Our starting design is a helical minibinder of 87 residues, set against a DUF86 domain-containing protein from Desulfovibrionaceae.

Here is the target sequence: MNKTDLGIFKLLDDMRISSERILATLEGQTRESFLDSEASWAAQDIIARRLSIIGEAAASLSRKYPDFCEKHPEIPFRVIIGMRNILVHDYGAIDWMLVWNTIQQDIPPLFAHVCSLMQLLDAD

And here is the starting binder: QEPDDEKIKNAVLFLLLALLSKARKENPDLYPAINEAYNAIDDDELDEIYKGKNKKEAAIAFKKALLKKMDSKEKDVAEKILRDLDQ

Predicted complex (target, then binder):
């Protein structure tokens, strides 16, 4: 793996790890239990942190490797970066129902795409 | 330091996230079309969408700008989803 591919691989790995931790944190959670901040504030904090790490990795990929990001529209880099900005700057206004829905619909495909891209980079 | 500007930007981004999430669930081919349309709205256009507007006005302006970037078939489906999200 060349130096450029290694740089991309490591940032994708950051996204993979945090996606995996999100899925693990929510294993056994219901929508109702997750939304109950008094019962689930630790899970909410972990989720917000992991989504922010994913967003920061996406921002680094977009800055350092823009050609790679343009080639891979299956990952919505600009949307992911925007979500991180919400989480960092407006934590108290987070719509946790939207976060729950986003995770259920969007984290599994993101994890699969990131893993697939990492395999392609490693195979070469 | 502009707390209202950030809240308006966040409201628009939440609308986009809700649209993308619902599109992935109901019409998977619509998801990349919405993402592509959003990418076609450059930062200067986004700044004009936010500037001098409240959350509701910015959301309306963003929906118009987004739909304008889409093909007519995909636009109709996305517009229906956006109307449902307003409920």
């Amino acid at each position: 793996m060349n130096k450029t591919d290694l740089g991309i691989f490591k940032l994708l790995d950051d996204m993979r790890i945090s996606s995996e931790r999100i899925l693990a944190t929510l294993e056994g959670q219901t929508r109702e239990s997750f939304l109950d901040s008094e019962a689930s504030w630790a899970a909410q904090d972990i989720i917000a942190r992991r989504l922010s790490i994913i967003g920061e990795a996406a921002a680094s990929l977009s800055r350092k490797y823009p050609d790679f990001c343009e080639k891979h529209p299956e990952i919505p880099f600009r949307v992911i970066i925007g979500m991180r900005n919400i989480l960092v700057h407006d934590y108290g206004a987070i719509d946790w129902m939207l976060v729950w829905n986003t995770i259920q619909q969007d984290i599994p495909p993101l994890f699969a795409h990131v893993c697939s891209l990492m395999q392609l980079l490693d195979a070469d | 330091q502009e707390p209202d500007d950030e809240k308006i930007k966040n409201a628009v981004l939440f609308l986009l996230l809700a649209l993308l999430s619902k599109a992935r669930k109901e019409n998977p081919d619509l998801y990349p079309a919405i993402n592509e349309a959003y990418n076609a709205i450059d930062d200067d256009e986004l700044d004009e969408i936010y500037k001098g507007k409240n959350k509701k006005e910015a959301a309306i302006a963003f929906k118009k700008a987004l739909l304008k970037k889409m093909d007519s078939k995909e636009k109709d489906v996305a517009e229906k989803i956006l109307r449902d999200l307003d409920q």

Every structure and every shift in binding we discuss is computed, with none measured at the bench.

The binder's first helix lays Leu13, Phe14, Leu17 and Leu20 across a largely hydrophobic patch that includes the target's Val79, Gly82, Met83, Ile86 and Leu98. On either side, binder Asn10 hydrogen bonds to target Asp90, and binder Arg24 forms a salt bridge with target Asp106. The binder's second helix covers target Pro76, while binder Tyr38, Ile41 and Asp43 gather around target Arg78.

We compare each step with the best design so far, which I call the baseline.

## Step 1: R24P

We begin in the binder's first helix, where Arg24 becomes proline. The arginine rests against target Gln105 and pairs with target Asp106.

The predicted verdict on R24P is that binding worsens, so we keep the starting design. The variant cannot be placed reliably on the target. Proline cannot form the salt bridge and tends to disrupt helices, and either could be responsible.

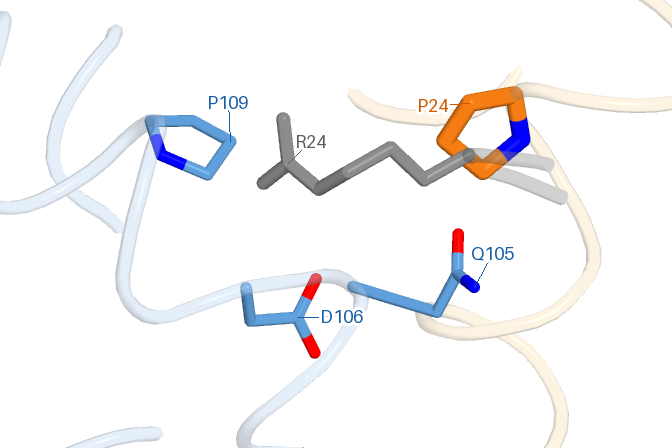
R24P is overlaid on the earlier pose, with the old side chain gray, the new one orange, and target Gln105, Asp106 and Pro109 blue. Each close-up shows one of several predicted models, with close polar atoms joined by dashes; the description keeps to bonds found in a majority of the models.

## Step 2: L17I

Now binder Leu17, which touches target Met83 and Leu98 from the middle of the first helix, becomes isoleucine.

Predicted binding under L17I is greatly improved, and this is our new baseline. Ile17 meets target Val79 and Thr102 instead. Binder Leu13 and Leu16 also gain Val79, and binder Phe14 picks up Met83, although binder Arg24 stops resting against target Gln105. Moving the side chain's branch closer to the backbone seems to let the whole helix face settle more snugly.

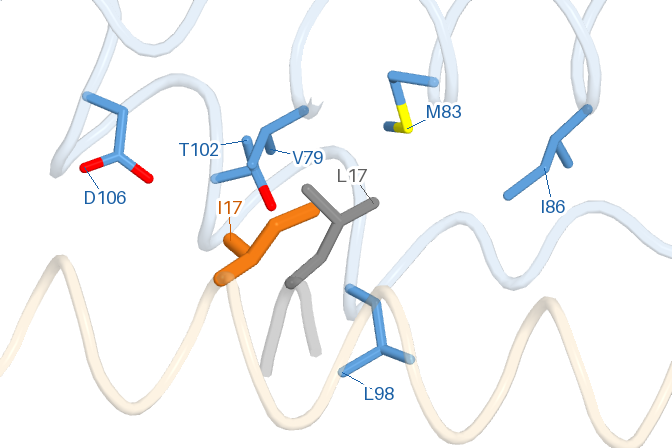
L17I is shown among target Val79, Met83, Ile86, Leu98, Thr102 and Asp106.

## Step 3: R24K and N35G

Binder Arg24, which now hydrogen bonds to the backbone of target Gln105, pairs with Asp106 and touches Pro109, becomes lysine. In the second helix, binder Asn35 becomes glycine; it hydrogen bonds to the target backbone at Pro73 and Ile75 and touches Pro76.

The binder bearing both changes is predicted to stick far worse than the baseline, and we drop them. No dependable pose emerges. Lysine keeps the charge but has fewer ways to hydrogen bond, and glycine removes the amide entirely, so either may contribute.

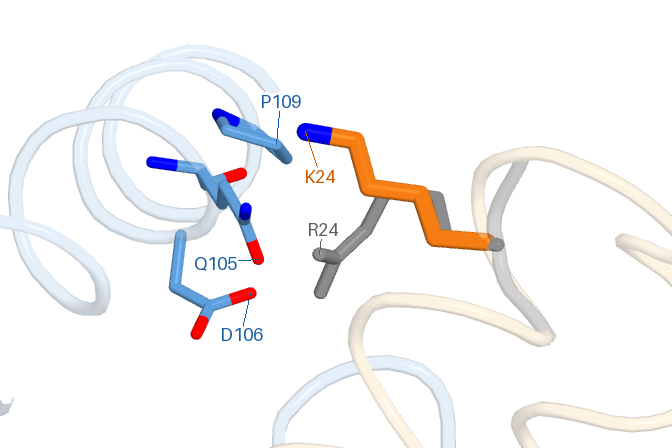
R24K is overlaid on the earlier pose beside target Gln105, Asp106 and Pro109.

## Step 4: F14H

Phe14, in the binder's first helix, lies against target Met83, Ile86 and Leu98. We exchange it for histidine.

If F14H is made, the binder is expected to bind far worse, so phenylalanine stays. The variant's placement is uncertain, but a smaller, polar ring is probably a poor partner for these greasy side chains.

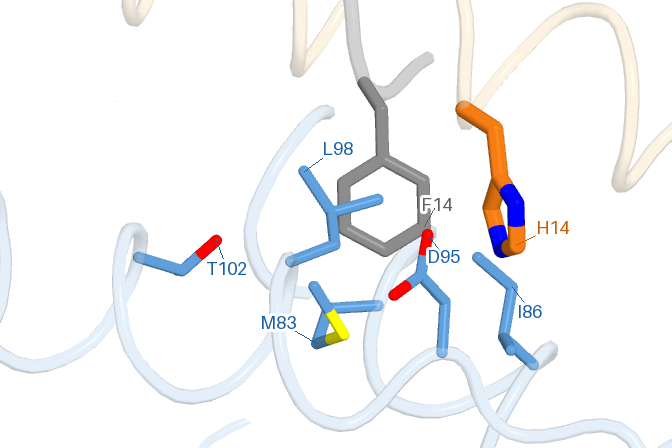
F14H is shown with target Met83, Ile86, Asp95, Leu98 and Thr102.

## Step 5: L46G

Over in the binder's third helix, Leu46 only grazes target Arg78. It becomes glycine.

The computed verdict is that binding worsens sharply, and we keep leucine. There is no trustworthy pose, and so faint a contact hardly explains the loss. Perhaps leucine supports the binder's own fold, which a flexible glycine would loosen.

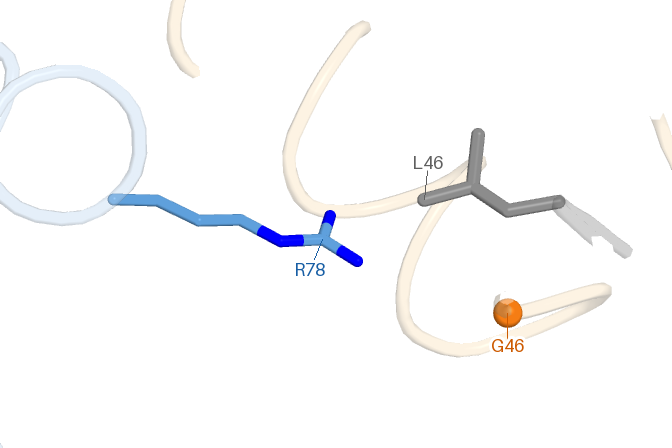
L46G is overlaid on the earlier pose near target Arg78.

## Step 6: L13V

Back in the first helix, binder Leu13 spans target Val79, Gly82 and Ile86. We shorten it to valine.

Modelled binding under L13V is badly impaired, and the baseline stands. Val13 still touches Gly82 and Ile86 but misses Val79, while target Met83 trades binder Phe14 for Ile17. Since the target's glycine offers no side chain, the binder may need leucine's reach to fill the space.

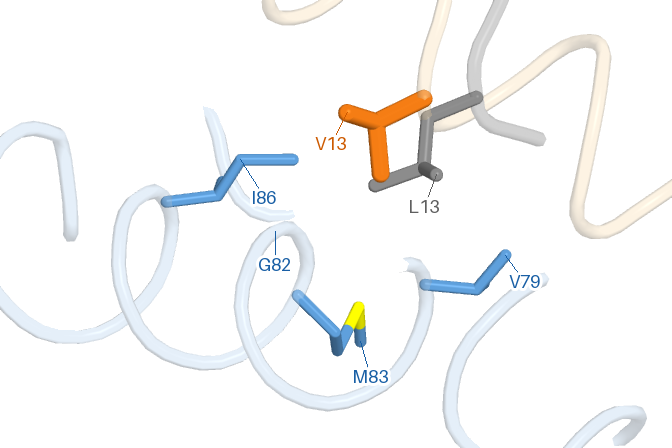
L13V is shown with target Val79, Gly82, Met83 and Ile86.

## Step 7: L13Y and N35D

The same Leu13, over target Val79, Gly82 and Ile86, now becomes tyrosine. Binder Asn35, bonded to the backbone of target Pro73 and Ile75, becomes aspartate.

This binder is predicted to hold on far less well than the baseline, so neither change stays. Its position is unresolved. Tyrosine may crowd the patch, and aspartate cannot donate hydrogen bonds to backbone carbonyls, but we cannot separate the effects.

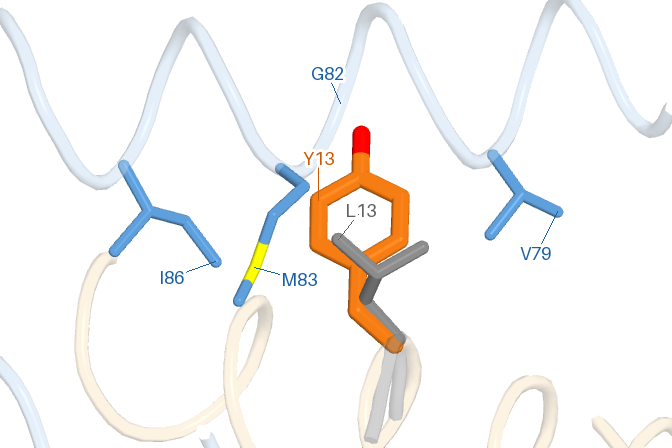
L13Y is overlaid on the earlier pose with target Val79, Gly82, Met83 and Ile86.

## Step 8: E36Y

Glu36, in the binder's second helix, touches target Pro73. It becomes tyrosine.

With E36Y made, the binder is expected to bind far worse, and we set it aside. Yet Tyr36 keeps the Pro73 contact and adds a hydrogen bond to the backbone of target Glu70. The contacts do not explain this result, which reminds us that an extra hydrogen bond guarantees nothing.

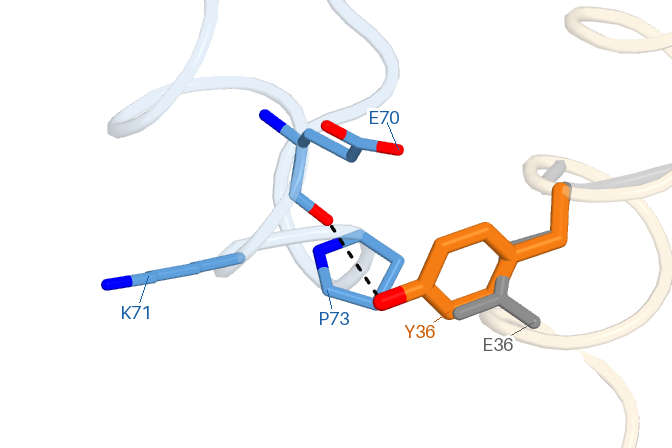
E36Y is shown beside target Glu70, Lys71 and Pro73.

## Step 9: E6M, L13I, F14I and R24K

Four changes arrive in the binder's first helix. Glu6, near the like charge of target Asp90, becomes methionine. Binder Leu13 and Phe14, both on the hydrophobic patch, become isoleucines, and binder Arg24, the partner of target Asp106, becomes lysine.

The predicted verdict is much weaker binding, and all four are discarded. Without a reliable pose we can single out none, although reshaping two central hydrophobic residues is a plausible cost. R24K appears in a second loss, but again in company.

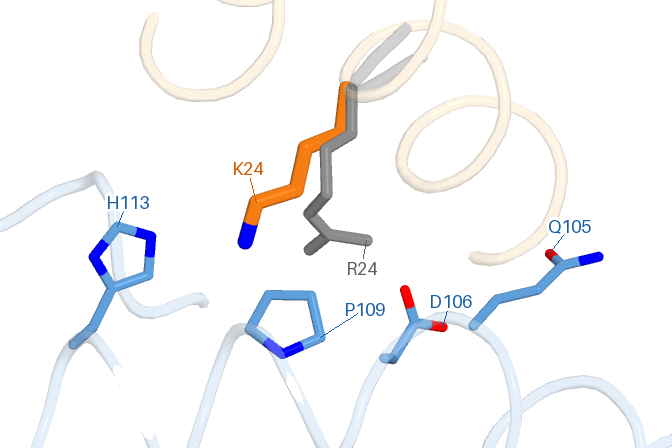
R24K is overlaid on the earlier pose near target Gln105, Asp106, Pro109 and His113.

## Step 10: E36R

We return to binder Glu36, against target Pro73, and reverse its charge with arginine.

Predicted binding under E36R is improved, and the change joins the baseline. Arg36 simply keeps the Pro73 contact, so the contacts give no clear reason. A positive charge may suit a stretch of target carrying Glu70 and Glu74, an advantage that neither glutamate nor tyrosine would offer, though no salt bridge appears.

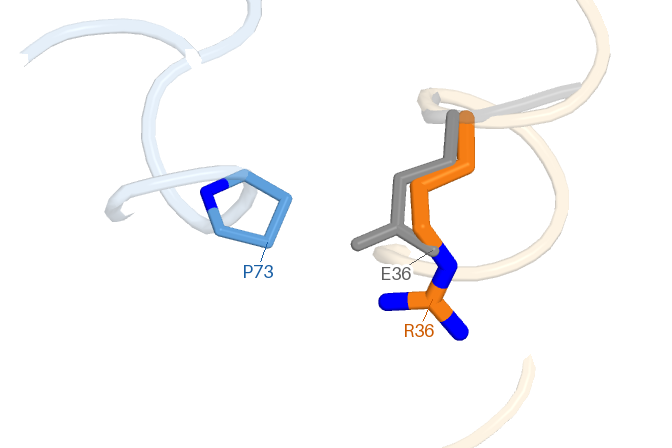
E36R is shown next to target Pro73.

## Step 11: P32F

One turn earlier in the second helix, binder Pro32 also touches target Pro73. It becomes phenylalanine.

The binder bearing P32F is predicted to stick about as well as the baseline, so proline stays. Phe32 reaches both Pro73 and Glu74 on the target, while binder Tyr31 gains a hydrogen bond to the Glu74 backbone and leaves target Pro76. The gains and the loss may roughly cancel.

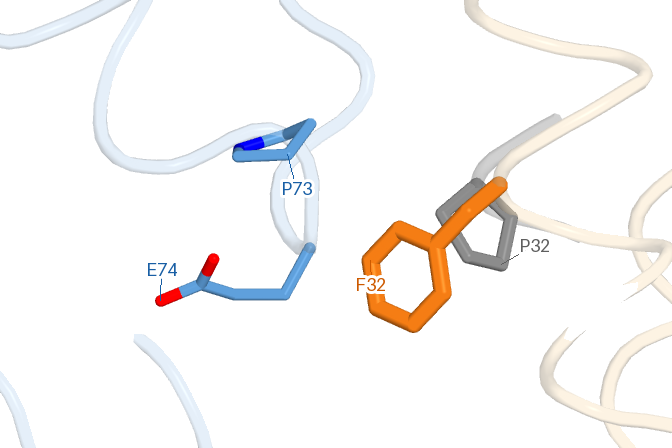
P32F is shown with target Pro73 and Glu74.

## Step 12: E6R and D42S

Binder Glu6, in the first helix, has no stable target contact in this baseline and becomes arginine. Binder Asp42, a loop residue that brushes target Arg78, becomes serine.

If both are made, the binder is expected to bind better, and we carry both forward. Arg6 lies against target Asp90 and forms a salt bridge with it, while Ser42 still only brushes Arg78. The new charge pair is an appealing explanation, but neither change is tested alone.

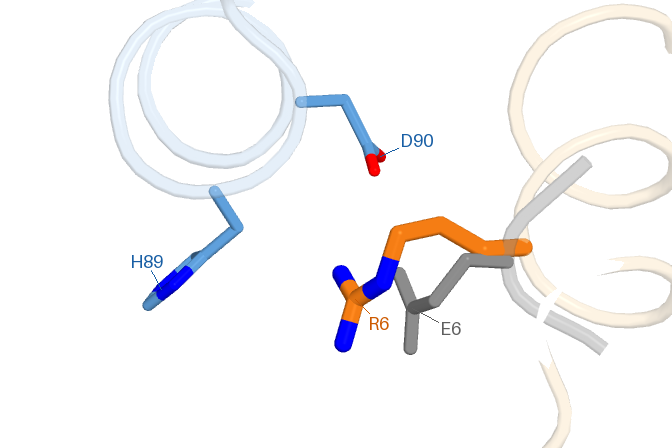
E6R is shown beside target His89 and Asp90.

## Step 13: F14L, S21D, N39S and I41L

In the binder's first helix, Phe14 covers target Met83, Ile86 and Leu98, and binder Ser21 hydrogen bonds to target Gln105 and Asp106. Further along, binder Asn39 skims target Arg78, and the binder's loop residue Ile41 bonds to that arginine through its backbone. They become leucine, aspartate, serine and leucine, respectively.

The computed verdict is that binding worsens greatly, so the baseline holds. No convincing pose is found. Aspartate could repel target Asp106, and leucine may cover less of the patch than a ring does, but the causes remain entangled.

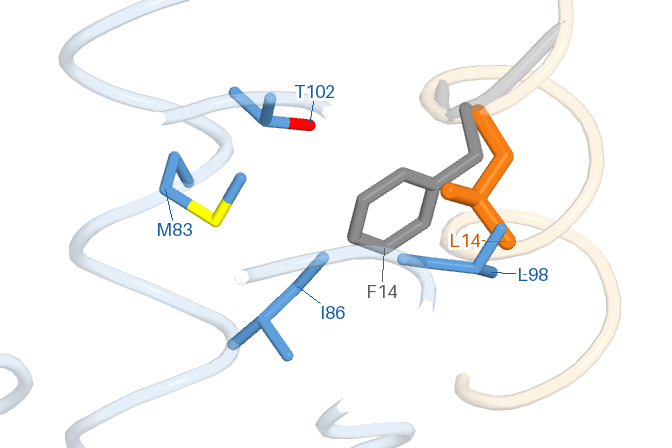
F14L is overlaid on the earlier pose with target Met83, Ile86, Leu98 and Thr102.

## Step 14: P3K, V12L, K55L and A61L

In the binder's first helix, Pro3 becomes lysine and Val12 becomes leucine. In its fourth, Lys55 and Ala61 both become leucine. None is in consistent contact with the target.

Modelled binding under these changes is improved, and all four enter the baseline. The new residues make no lasting target contact either. Meanwhile, binder Ser21 and Tyr31 stop resting against target Gln105 and Pro76, respectively. The contacts do not account for the gain; a steadier binder fold is one possibility.

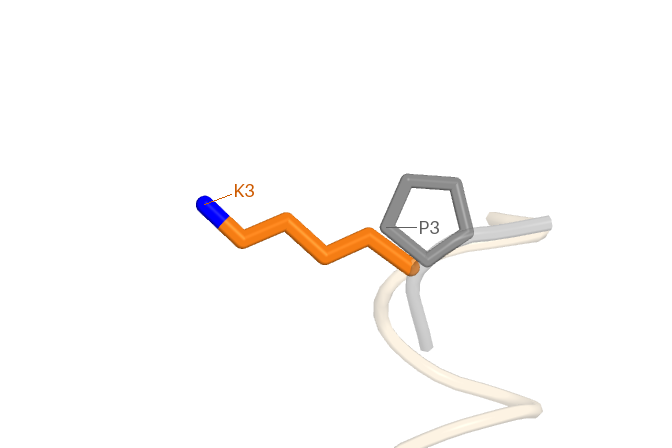
P3K is shown with no target residue close enough to draw.

## Step 15: F14D

Binder Phe14, still against target Met83, Ile86 and Leu98, now becomes aspartate.

The binder bearing F14D is predicted to stick far worse than the baseline, and phenylalanine remains. The variant finds no reliable seat on the target. As with histidine, the likely trouble is lost hydrophobic coverage, here compounded by the cost of burying a charge.

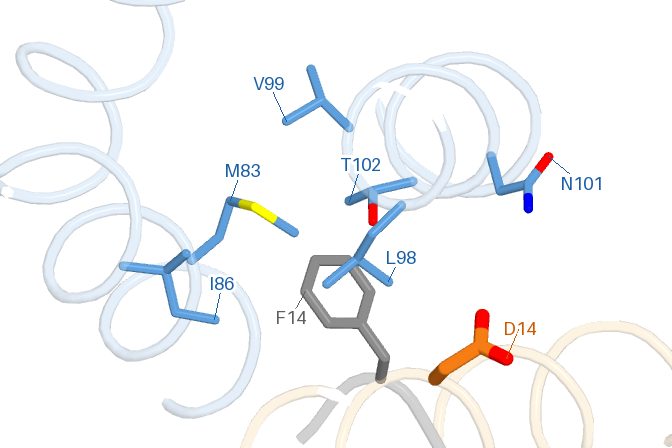
F14D is shown with target Met83, Ile86, Leu98, Val99, Asn101 and Thr102.

## Step 16: E48K

Glu48, in the binder's third helix, has no regular partner on the target. It becomes lysine.

If E48K is made, the binder is expected to bind about equally well, so we keep glutamate. Lys48 finds no partner either, and is probably too distant for its charge to matter.

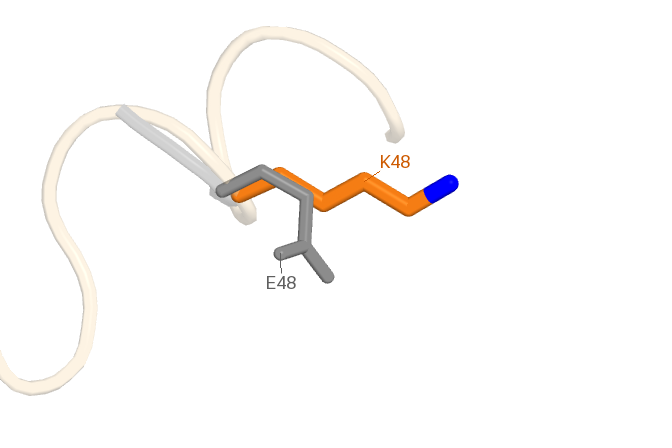
E48K is shown with no target residue within drawing range.

## Step 17: K80E

In the binder's fifth helix, Lys80 lies off the interface. It becomes glutamate.

The predicted verdict is that binding holds roughly steady, and the change is not adopted. Glu80 also stays clear of the target, suggesting that either charge is tolerated here.

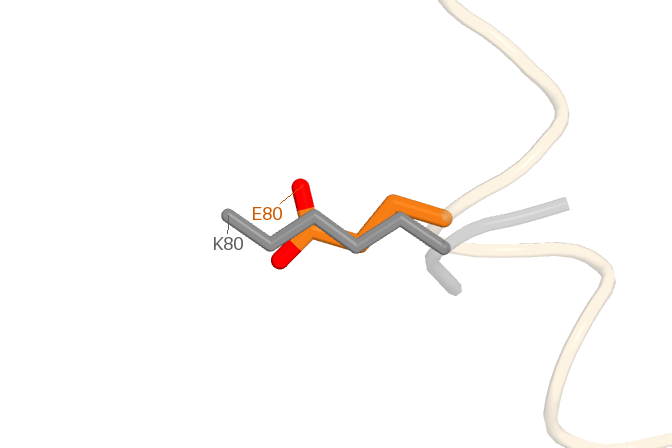
K80E is shown without any nearby target residue.

## Step 18: K53R

Lys53 sits in a binder loop with no sustained target contact, and becomes arginine.

Computed binding under K53R is essentially preserved, and the baseline is unchanged. Arg53 does not engage the target. Binder Tyr31 regains its contact with target Pro76, apparently to little effect.

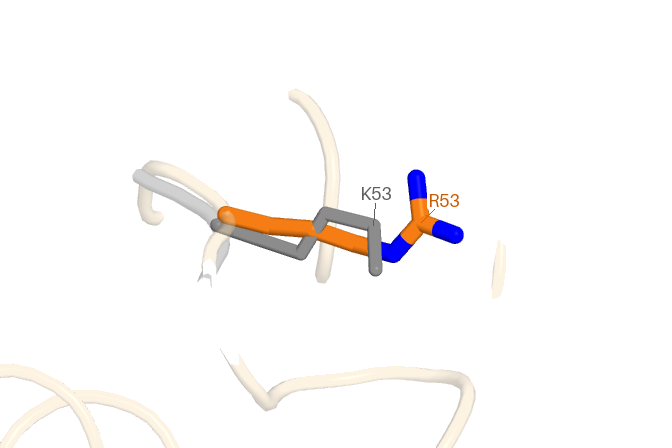
K53R is shown with no target residue near enough to include.

## Step 19: M70L

Met70, in another binder loop away from the interface, becomes leucine.

The binder bearing M70L is predicted to stick about as well as the baseline, so methionine stays. Leu70 makes no stable target contact, and one hydrophobic side chain presumably stands in for the other.

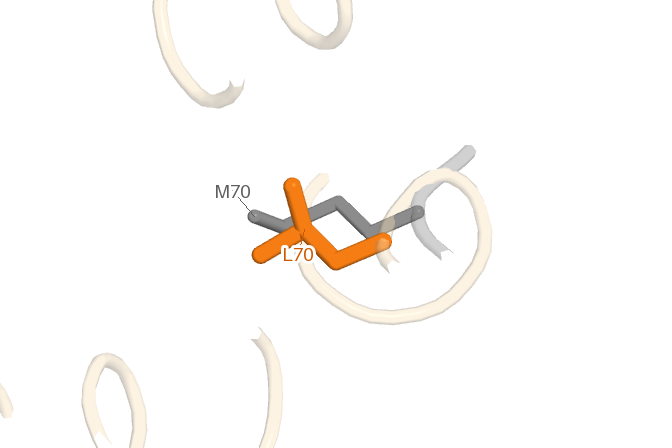
M70L is shown with no target residue in close range.

## What the predictions favor

The best design is the baseline from step 14, carrying P3K, E6R, V12L, L17I, E36R, D42S, K55L and A61L. It is predicted to bind far better than the start, and its interface is modelled with confidence.

Here is its sequence: QEKDDRKIKNALLFLLIALLSKARKENPDLYPAINRAYNAISDDELDEIYKGKNLKEAAILFKKALLKKMDSKEKDVAEKILRDLDQ

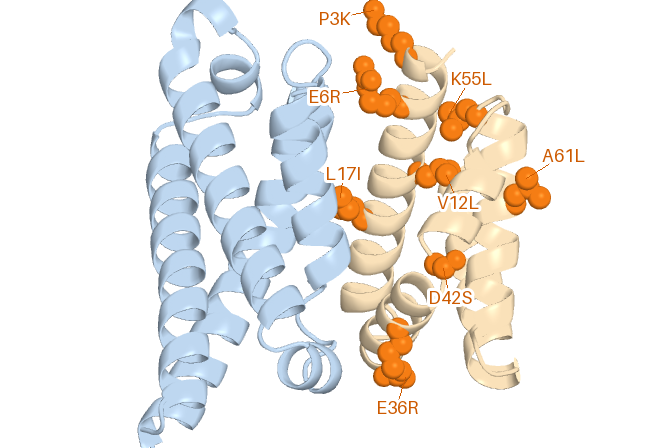
The final complex shows the target in pale blue and the binder in pale orange, with side chains that differ from the start as orange spheres.

So what does this target want? At the center, the predictions favor a closely fitted hydrophobic helix face: binder Leu13, Phe14, Leu16 and Ile17 against target Val79, Gly82, Met83, Ile86, Leu98 and Thr102. Shape matters here, with isoleucine strongly preferred over leucine at binder position 17, and leucine over valine at 13.

Around that face, they favor positive charges and hydrogen bond donors. Binder Arg6 and Asn10 meet target Asp90, while binder Ser21, Arg24 and Lys25 engage the target's Gln105 and Asp106 region. The amide of binder Asn35 holds the target backbone at Pro73 and Ile75, and arginine is the best residue tried at binder position 36. Target Arg78 takes the opposite chemistry, from binder Asp43 and the backbones of Tyr38 and Ile41.

Single swaps far from the target make little predicted difference, though one combined set helps. The predictions argue against a polar or charged residue at binder position 14, proline at 24, tyrosine at 36 and glycine at 46. Less certainly, since those changes come in groups, they also discourage lysine at 24 and giving up the asparagine at 35.